# A nanobody against CbpM, swap by swap

The target, chaperone modulatory protein CbpM from Alphaproteobacteria: MSRHYTVRETLVAVPDLSSGQLDRYIRVGVVRPISSAEGPVFREIDIARLSLLVDLTEGFALDDEALGLVMSLLDQLHGARADMRAMLDAVAQEPAETRARLSRAIHEIRVVVRR

The starting nanobody (VHH): QVQLQESGGGLVQPGGSLRLSCAASGFTFSDNWMYWVRQAPEKGLEWVSTILSSPDIIYYKDSVKGRFTVSRDNAKNTLYLQMNSLKPEDAAQYYCAKDLDLDKDDVSPSIEGMYRGQGTQVTVSS

Structure prediction before any mutation:
Amino acid sequence: MSRHYTVRETLVAVPDLSSGQLDRYIRVGVVRPISSAEGPVFREIDIARLSLLVDLTEGFALDDEALGLVMSLLDQLHGARADMRAMLDAVAQEPAETRARLSRAIHEIRVVVRR
Amino acid sequence: QVQLQESGGGLVQPGGSLRLSCAASGFTFSDNWMYWVRQAPEKGLEWVSTILSSPDIIYYKDSVKGRFTVSRDNAKNTLYLQMNSLKPEDAAQYYCAKDLDLDKDDVSPSIEGMYRGQGTQVTVSS
């Protein structure tokens, strides 16, 4: 059950976000509002995403292509972390000896990669 | 000051078409998201469509999607609503609306808080 934010609520909720910046982020495709009975609205996760977009574009002079690439890489990172969380949750269902063996195996892999 | 003037309303039969226009002044039209909203008798204000500053990005209420087309001409400061396949439930006073200016507006987040014109009446005979 997610709260939805109108455009007005979004601009208030995200410090330093302007309507022009919001227009740009939608045009580039890095944020996508959803339709509602009262017009386009944003999900709570979109609010967090917009906060990051504002911080990135104030910290760097990114053109539209670069902004799209950065957000694509961020999405991939979040996907990988969600996958890792799912794997850890599955491992948590295993006996203690299995968990210990996997932990040692993961540690050995990380030691090799760091080299 | 913001001024919005709607025109093009009238009486049509079900299945008919109308084209509404909205002349805008008093603000930088090309920088603003624009809206069509409508109000039927004894009903609240209802959102119909939104068109962004990028005029190829448009959102429609589900009940009008495929029948209504919004466009804008930023050179003429004019917003358009082409209404096809009109139904009795489309009969309403139609308003052109402008979204918030954060520097100037400490207003309600609802569509009732937007600037809108006097409206133009669309009547669909049964």
């Amino acid at each position: 059950m997610s709260r939805h934010y109108t455009v007005r609520e979004t601009l208030v909720a995200v410090p330093d976000l302007s309507s022009g910046q919001l227009d740009r982020y939608i045009r580039v495709g890095v944020v996508r509002p959803i339709s509602s009975a009262e017009g386009p609205v944003f999900r709570e996760i979109d609010i967090a995403r917009l906060s990051l977009l504002v911080d990135l574009t104030e910290g760097f002079a990114l053109d539209d292509e670069a902004l799209g690439l950065v957000m694509s890489l961020l999405d991939q990172l979040h996907g990988a972390r969600a996958d890792m969380r799912a794997m850890l949750d599955a491992v948590a269902q295993e006996p203690a000896e299995t968990r210990a063996r996997l932990s040692r195996a993961i540690h050995e892999i990380r030691v090799v990669v760091r080299r | 000051q913001v001024q919005l003037q709607e025109s093009g309303g009238g009486l049509v039969q079900p299945g008919g078409s109308l084209r509404l226009s909205c002349a805008a002044s008093g603000f930088t039209f090309s920088d603003n998201w624009m809206y069509w909203v409508r109000q039927a008798p004894e009903k609240g204000l209802e959102w119909v469509s939104t068109i962004l500053s990028s005029p190829d990005i448009i959102y429609y209420k589900d009940s009008v999607k495929g029948r209504f087309t919004v466009s804008r001409d930023n050179a003429k400061n004019t917003l358009y609503l082409q209404m096809n396949s009109l139904k009795p439930e489309d009969a309403a006073q139609y308003y052109c609306a402008k979204d918030l200016d954060l520097d100037k507006d400490d207003v309600s987040p609802s569509i009732e808080g937007m600037y809108r014109g006097q409206g133009t009446q669309v009547t669909v005979s049964s």

The site comprised target helices bearing Arg8, Leu11, Asp23, Ile26 and Arg27, and a loop containing Pro33 and Pro40. The nanobody's CDR1 and CDR2 met the target around Asp23 and Ile26, CDR2 and framework Trp47 covered the loop, and CDR3 lay by target Arg8. Numbering is sequential along each chain, without an antibody scheme.

All structures and binding effects came from computation rather than measurement.

## CDR2 and the target's Asp23 helix

The mutant p.Thr50Phe + p.Ser53Arg + p.Val107Trp was predicted to be a far weaker hit than the start, which remained the running best. Binder Thr50 had rested on target Pro40, Ser53 had hydrogen-bonded to target Asp23, and Val107 had grazed target Arg8. The bulkier side chains may have crowded the interface, but no reliable pose emerged, and no single swap could be blamed.

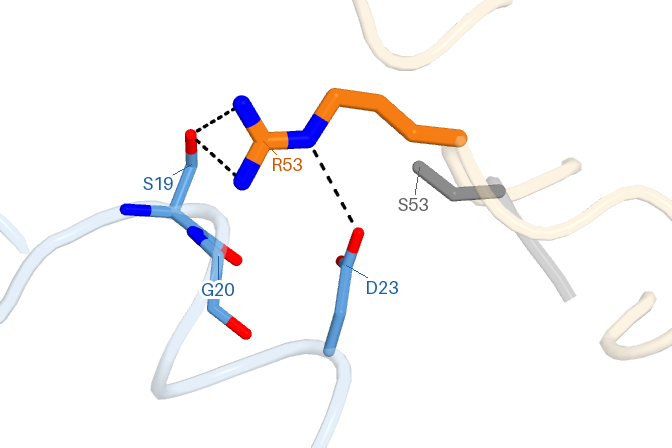
The p.Ser53Arg swap near target Ser19, Gly20 and Asp23, with the old side chain gray, the new one orange and target residues blue. Each close-up shows one of several predicted models, with close polar atoms joined by dashes; the description keeps to bonds found in a majority of the models.

Relative to the running best, p.Ser53Lys + p.Leu100Glu hardly altered the predicted association and was set aside. Binder Lys53 kept the backbone hydrogen bond to target Asp23 and replaced serine's side-chain bond with packing. Target Arg8 lost its packing with binder position 100 and its salt bridge to binder Asp106, at little apparent net cost.

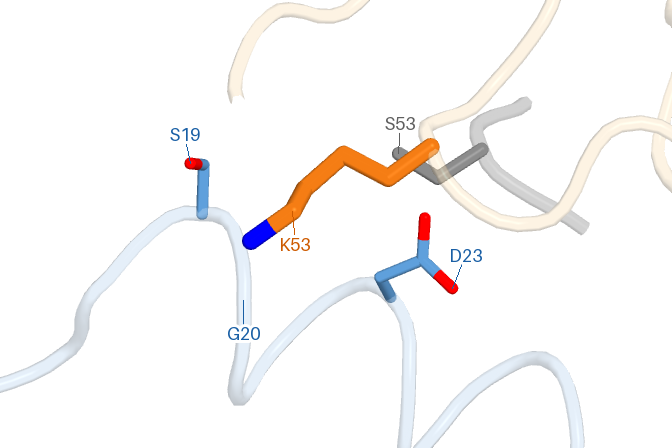
The p.Ser53Lys swap beside target Ser19, Gly20 and Asp23.

The p.Ser53Asn + p.Leu102Arg variant brought no computed gain or loss and was not kept. Binder Arg102 hydrogen-bonded to the target backbone at Leu11, Val14 and Leu17. However, binder Asn53 merely leaned on target Asp23, and binder Asp106 again lost its salt bridge, so the changes may have cancelled.

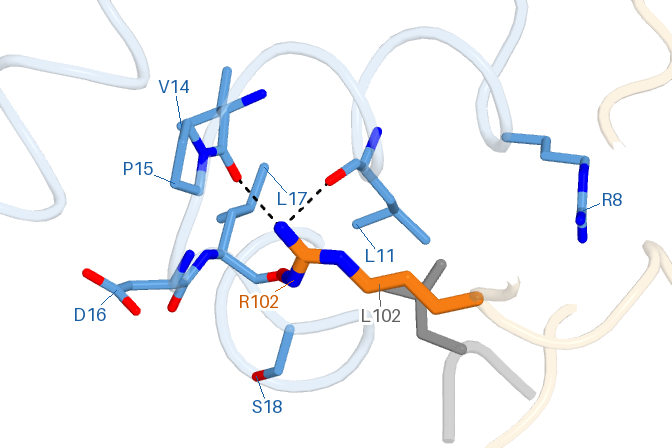
The p.Leu102Arg swap with target Arg8, Leu11, Val14 and Leu17.

## The CDRs across the target helices

The binder with p.Trp33Lys + p.Leu102Ile was modelled as a far weaker hit and discarded. Binder Trp33 had covered target Val7, Leu22 and Ile26 while hydrogen-bonding to Asp23, and binder Leu102 had lain against target Leu11. The mutant could not be placed with confidence. Trading a broad aromatic ring for a flexible, charged chain on a hydrophobic patch was the likelier cause, though it was not tested alone.

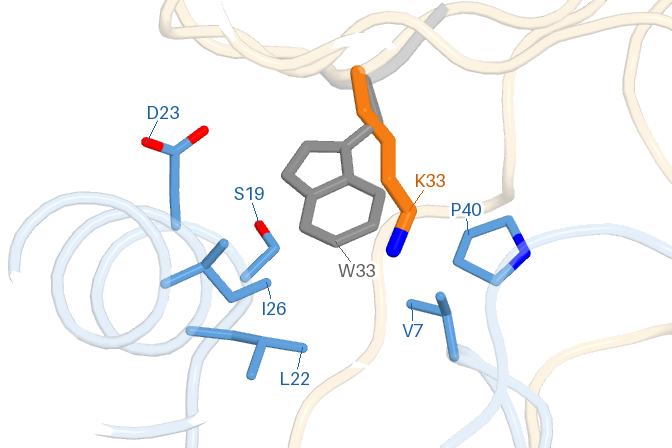
The p.Trp33Lys swap, laid onto the earlier pose, with target Val7, Leu22, Asp23 and Ile26.

The mutant p.Ser54Asp + p.Leu102Val + p.Pro109Gly strengthened the predicted association and became the running best. Where serine had hydrogen-bonded to target Asp23, binder Asp54 made a backbone bond and packed against it, adding a salt bridge to target Arg27. Binder Val102 and Gly109 touched the target more lightly than their predecessors, and Asp106 lost its salt bridge. The new charge pair was a plausible source of the gain, but the swaps were never separated.

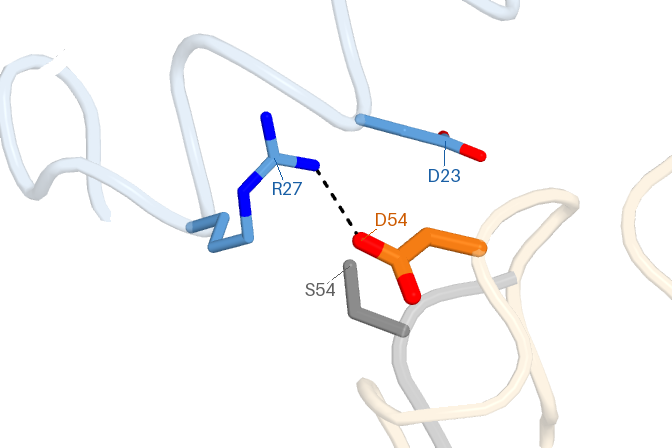
The p.Ser54Asp swap with target Asp23 and Arg27.

The p.Ser53Met + p.Ser108Leu variant neither gained nor lost predicted affinity, so the running best stood. Binder Met53 exchanged serine's side-chain hydrogen bond for packing on target Gly20 and Asp23, while binder position 108 still had no lasting contact. The binder also lost the Asp54 salt bridge and a backbone hydrogen bond from Asp31 to target Ser19, perhaps offsetting the packing.

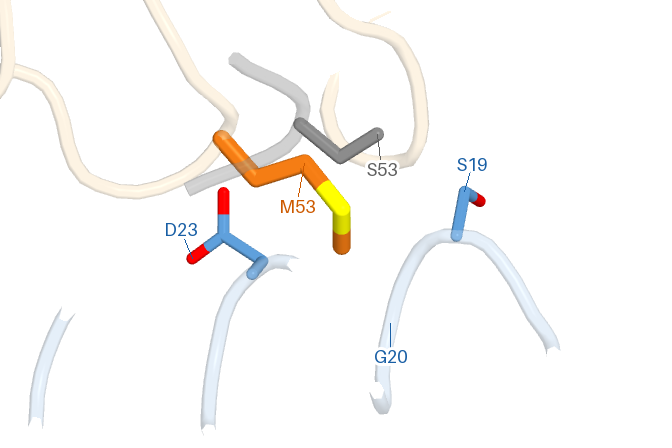
The p.Ser53Met swap near target Ser19, Gly20 and Asp23.

## Target Glu9 and the Pro40 loop

The binder with p.Ser108Asn + p.Gly109Asn was a comparable hit in the prediction and was not carried forward. Binder Asn109 packed against and hydrogen-bonded to target Glu9, which glycine had only brushed. Binder Asn108 found no steady partner, and Asp31 lost its backbone bond. A new hydrogen bond was thus no guarantee of progress.

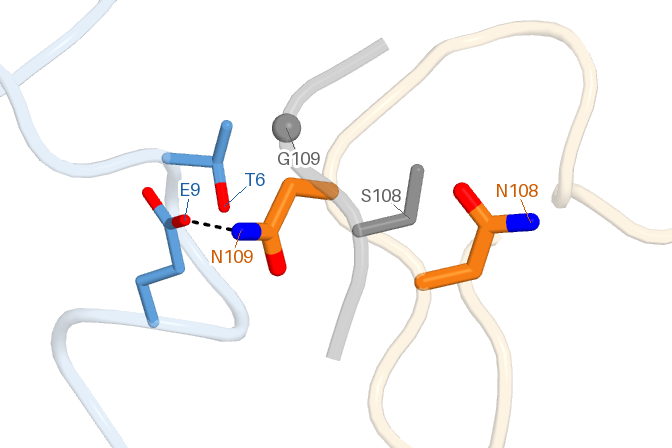
The p.Ser108Asn + p.Gly109Asn swaps with target Thr6 and Glu9.

Introducing p.Tyr59Phe + p.Ser110Asn left the modelled association about the same, and neither swap was kept. Binder Phe59 sat on target Pro33 and Pro40 as tyrosine had, suggesting that the ring mattered more than its hydroxyl. Binder position 110 lost a faint touch on target Glu38, and binder Asp31, Leu52 and Ser53 also shed contacts without an evident penalty.

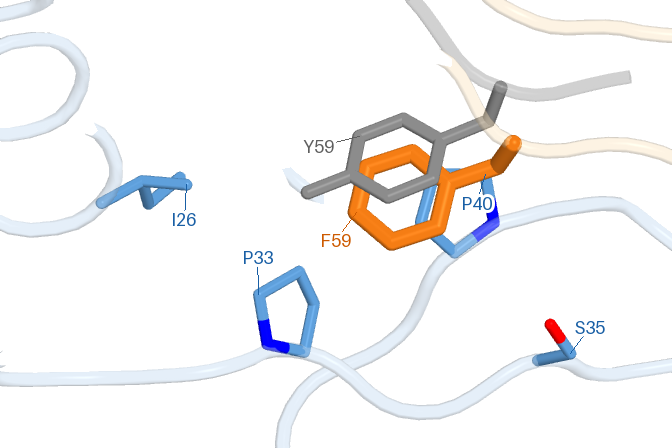
The p.Tyr59Phe swap with target Ile26, Pro33, Ser35 and Pro40.

## Between target Arg8 and Asp23

The p.Trp33Lys + p.Asp101Phe + p.Val107Lys variant was dropped, with far worse predicted binding. It had no trustworthy pose. Binder Asp101 and Val107 had only skimmed the target around Arg8, whereas Trp33 had engaged target Val7, Leu22, Asp23, Ile26 and Phe42. A second collapse with different companion swaps deepened the suspicion that the tryptophan anchored the complex.

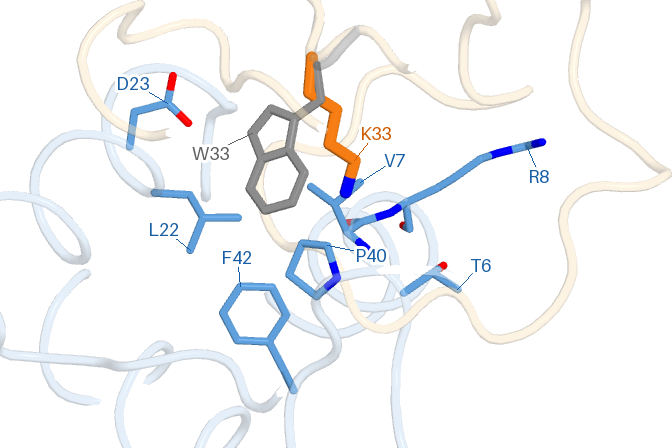
The p.Trp33Lys swap, laid onto the earlier pose, with target Val7, Leu22, Asp23 and Phe42.

The binder with p.Ser53Leu + p.Lys104Asp was a stronger predicted hit and became the running best. Binder Leu53 gave up serine's side-chain bond but kept the backbone bond to target Asp23, packing against it and Ser19. Binder Asp104 made a backbone hydrogen bond to target Arg8, where lysine had lacked steady contact. Better packing, a more compatible charge near the arginine, or both may have helped, despite loss of the binder's Asp31 bond and Asp54 salt bridge.

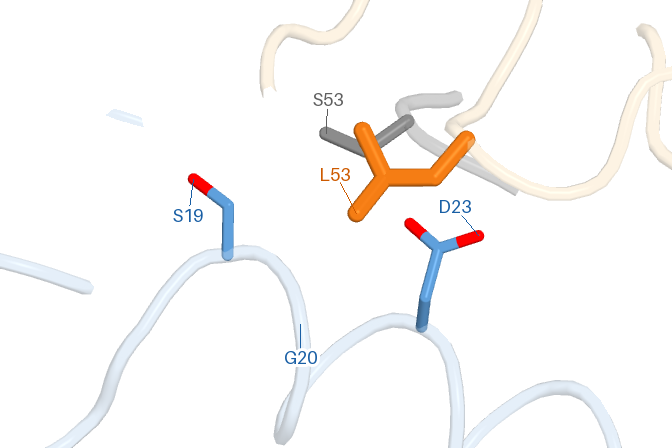
The p.Ser53Leu swap beside target Ser19, Gly20 and Asp23.

Relative to that design, p.Leu52Ala + p.Val102Leu strengthened the computed association and took over as the running best. Binder Leu52 had packed on target Asp23 and Ile26, while alanine scarcely reached Asp23. The restored binder Leu102 contacted target Leu11, as valine by then did. Binder Trp33 lost target Phe42, and binder Asp104 lost its backbone bond, so the contacts did not explain the gain.

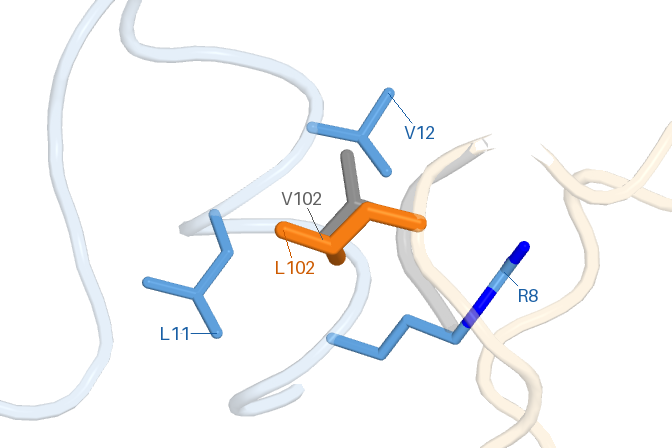
The p.Val102Leu swap with target Arg8, Leu11 and Val12.

The p.Asp104Trp + p.Ser108Trp variant was expected to bind far worse and was dropped. Binder position 104 lost its light touch on target Arg8, and position 108 traded a backbone hydrogen bond to that arginine for a brush with target Glu9. Binder Leu100, Asp101 and Leu102 also lost contacts, suggesting that the added bulk displaced CDR3.

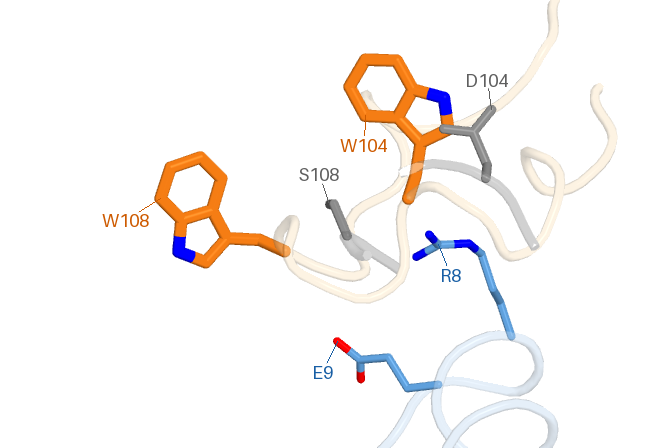
The p.Asp104Trp + p.Ser108Trp swaps near target Arg8 and Glu9, with the old binder laid onto the new pose.

## The CDR2 and CDR3 flanks

The binder with p.Ala52Arg + p.Tyr59Val + p.Asp101Gln was a far weaker predicted hit and was rejected. Binder Arg52 gained a salt bridge to target Asp23, but binder Trp33 and Leu53 lost their hydrogen bonds to it, possibly through competition. Binder Val59 kept target Pro40 but exchanged Pro33 for Ser35, and binder Gln101 lacked aspartate's backbone bond to target Arg8. Any of these changes could have contributed.

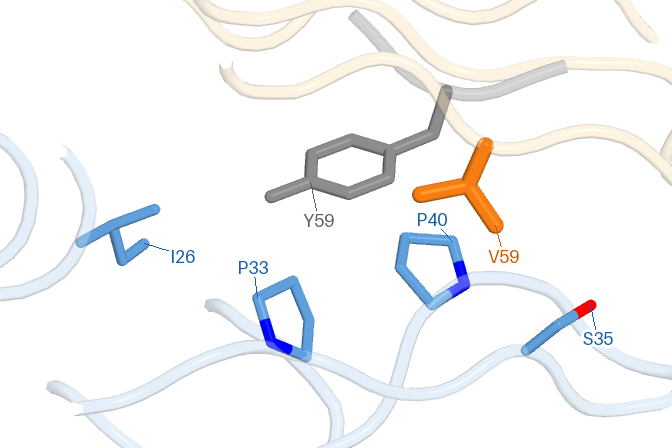
The p.Tyr59Val swap with target Ile26, Pro33, Ser35 and Pro40.

The mutant p.Val107Trp + p.Ser110His did not appreciably alter the modelled association and was not kept. Binder Trp107 preserved valine's backbone hydrogen bond to target Arg8, an interaction that needs no particular side chain. Binder His110 hydrogen-bonded to target Glu38, where serine had no steady contact, without a clear benefit.

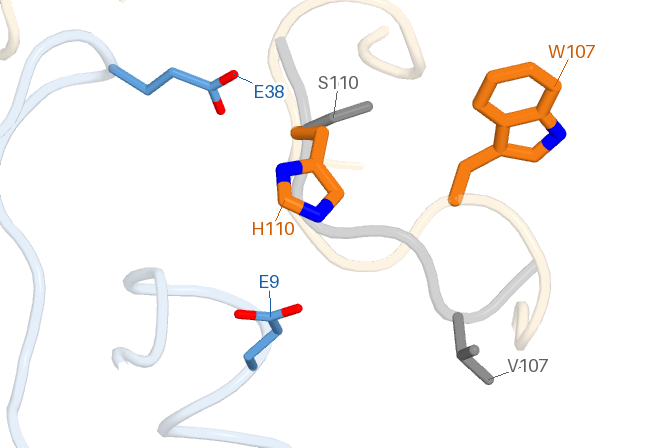
The p.Val107Trp + p.Ser110His swaps near target Glu9 and Glu38, with the old binder laid onto the new pose.

The p.Asp106Asn + p.Gly113His variant showed no predicted gain or loss, leaving the running best in place. Binder Asn106 retained the backbone bond to target Arg8, suggesting that the charge was dispensable there. Binder position 113 had no lasting target contact before or after.

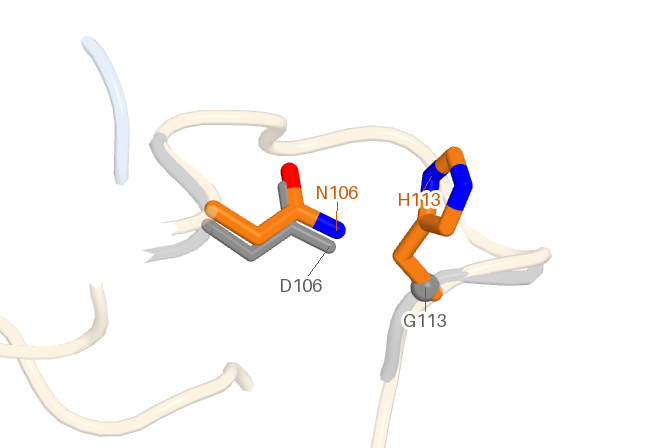
The p.Asp106Asn + p.Gly113His swaps, with no target residue close enough to be drawn.

## The whole interface

The overall best carried p.Leu52Ala + p.Ser53Leu + p.Ser54Asp + p.Lys104Asp + p.Pro109Gly. It was predicted to bind far better than the start, with a confidently modelled interface.

Its sequence: QVQLQESGGGLVQPGGSLRLSCAASGFTFSDNWMYWVRQAPEKGLEWVSTIALDPDIIYYKDSVKGRFTVSRDNAKNTLYLQMNSLKPEDAAQYYCAKDLDLDDDDVSGSIEGMYRGQGTQVTVSS

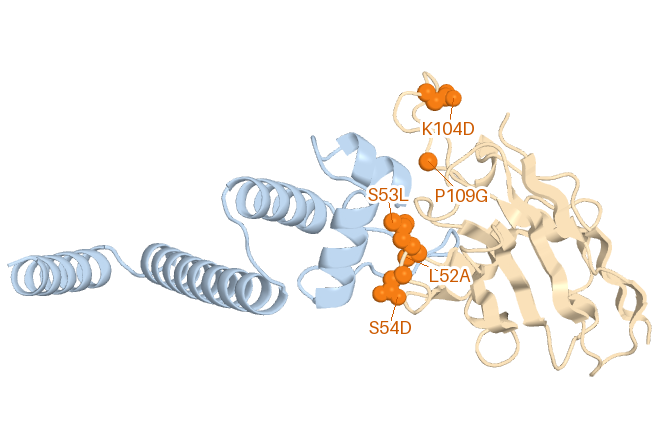
The final complex, with the target pale blue, the binder pale orange and side chains differing from the start as orange spheres.

The predictions favored a binder with Trp33 on the hydrophobic patch of target Val7, Leu22 and Ile26, and an aromatic ring at position 59 against target Pro33 and Pro40. Binder Trp47, Thr50 and Ile57 completed this packing. Around target Asp23, the preferred binder combination was a small Ala52, a nonpolar Leu53 and an acidic Asp54, although each arrived with other swaps.

In CDR3, the predictions favored Leu102 against target Leu11 and a loop wrapped around target Arg8. Binder Asp99 and Leu100 packed against that arginine, while positions 100, 101 and 106 to 108 held it through backbone hydrogen bonds, so loop shape probably mattered greatly.

They disfavored combinations that put lysine at binder position 33, tryptophans at both 104 and 108, phenylalanine at 50 with other bulky swaps, or arginine at 52 alongside valine at 59 and glutamine at 101. An added polar contact generally offered little predicted benefit when existing ones were lost, with the Asp54 mutant and the Asp104 mutant showing that such trades could still succeed.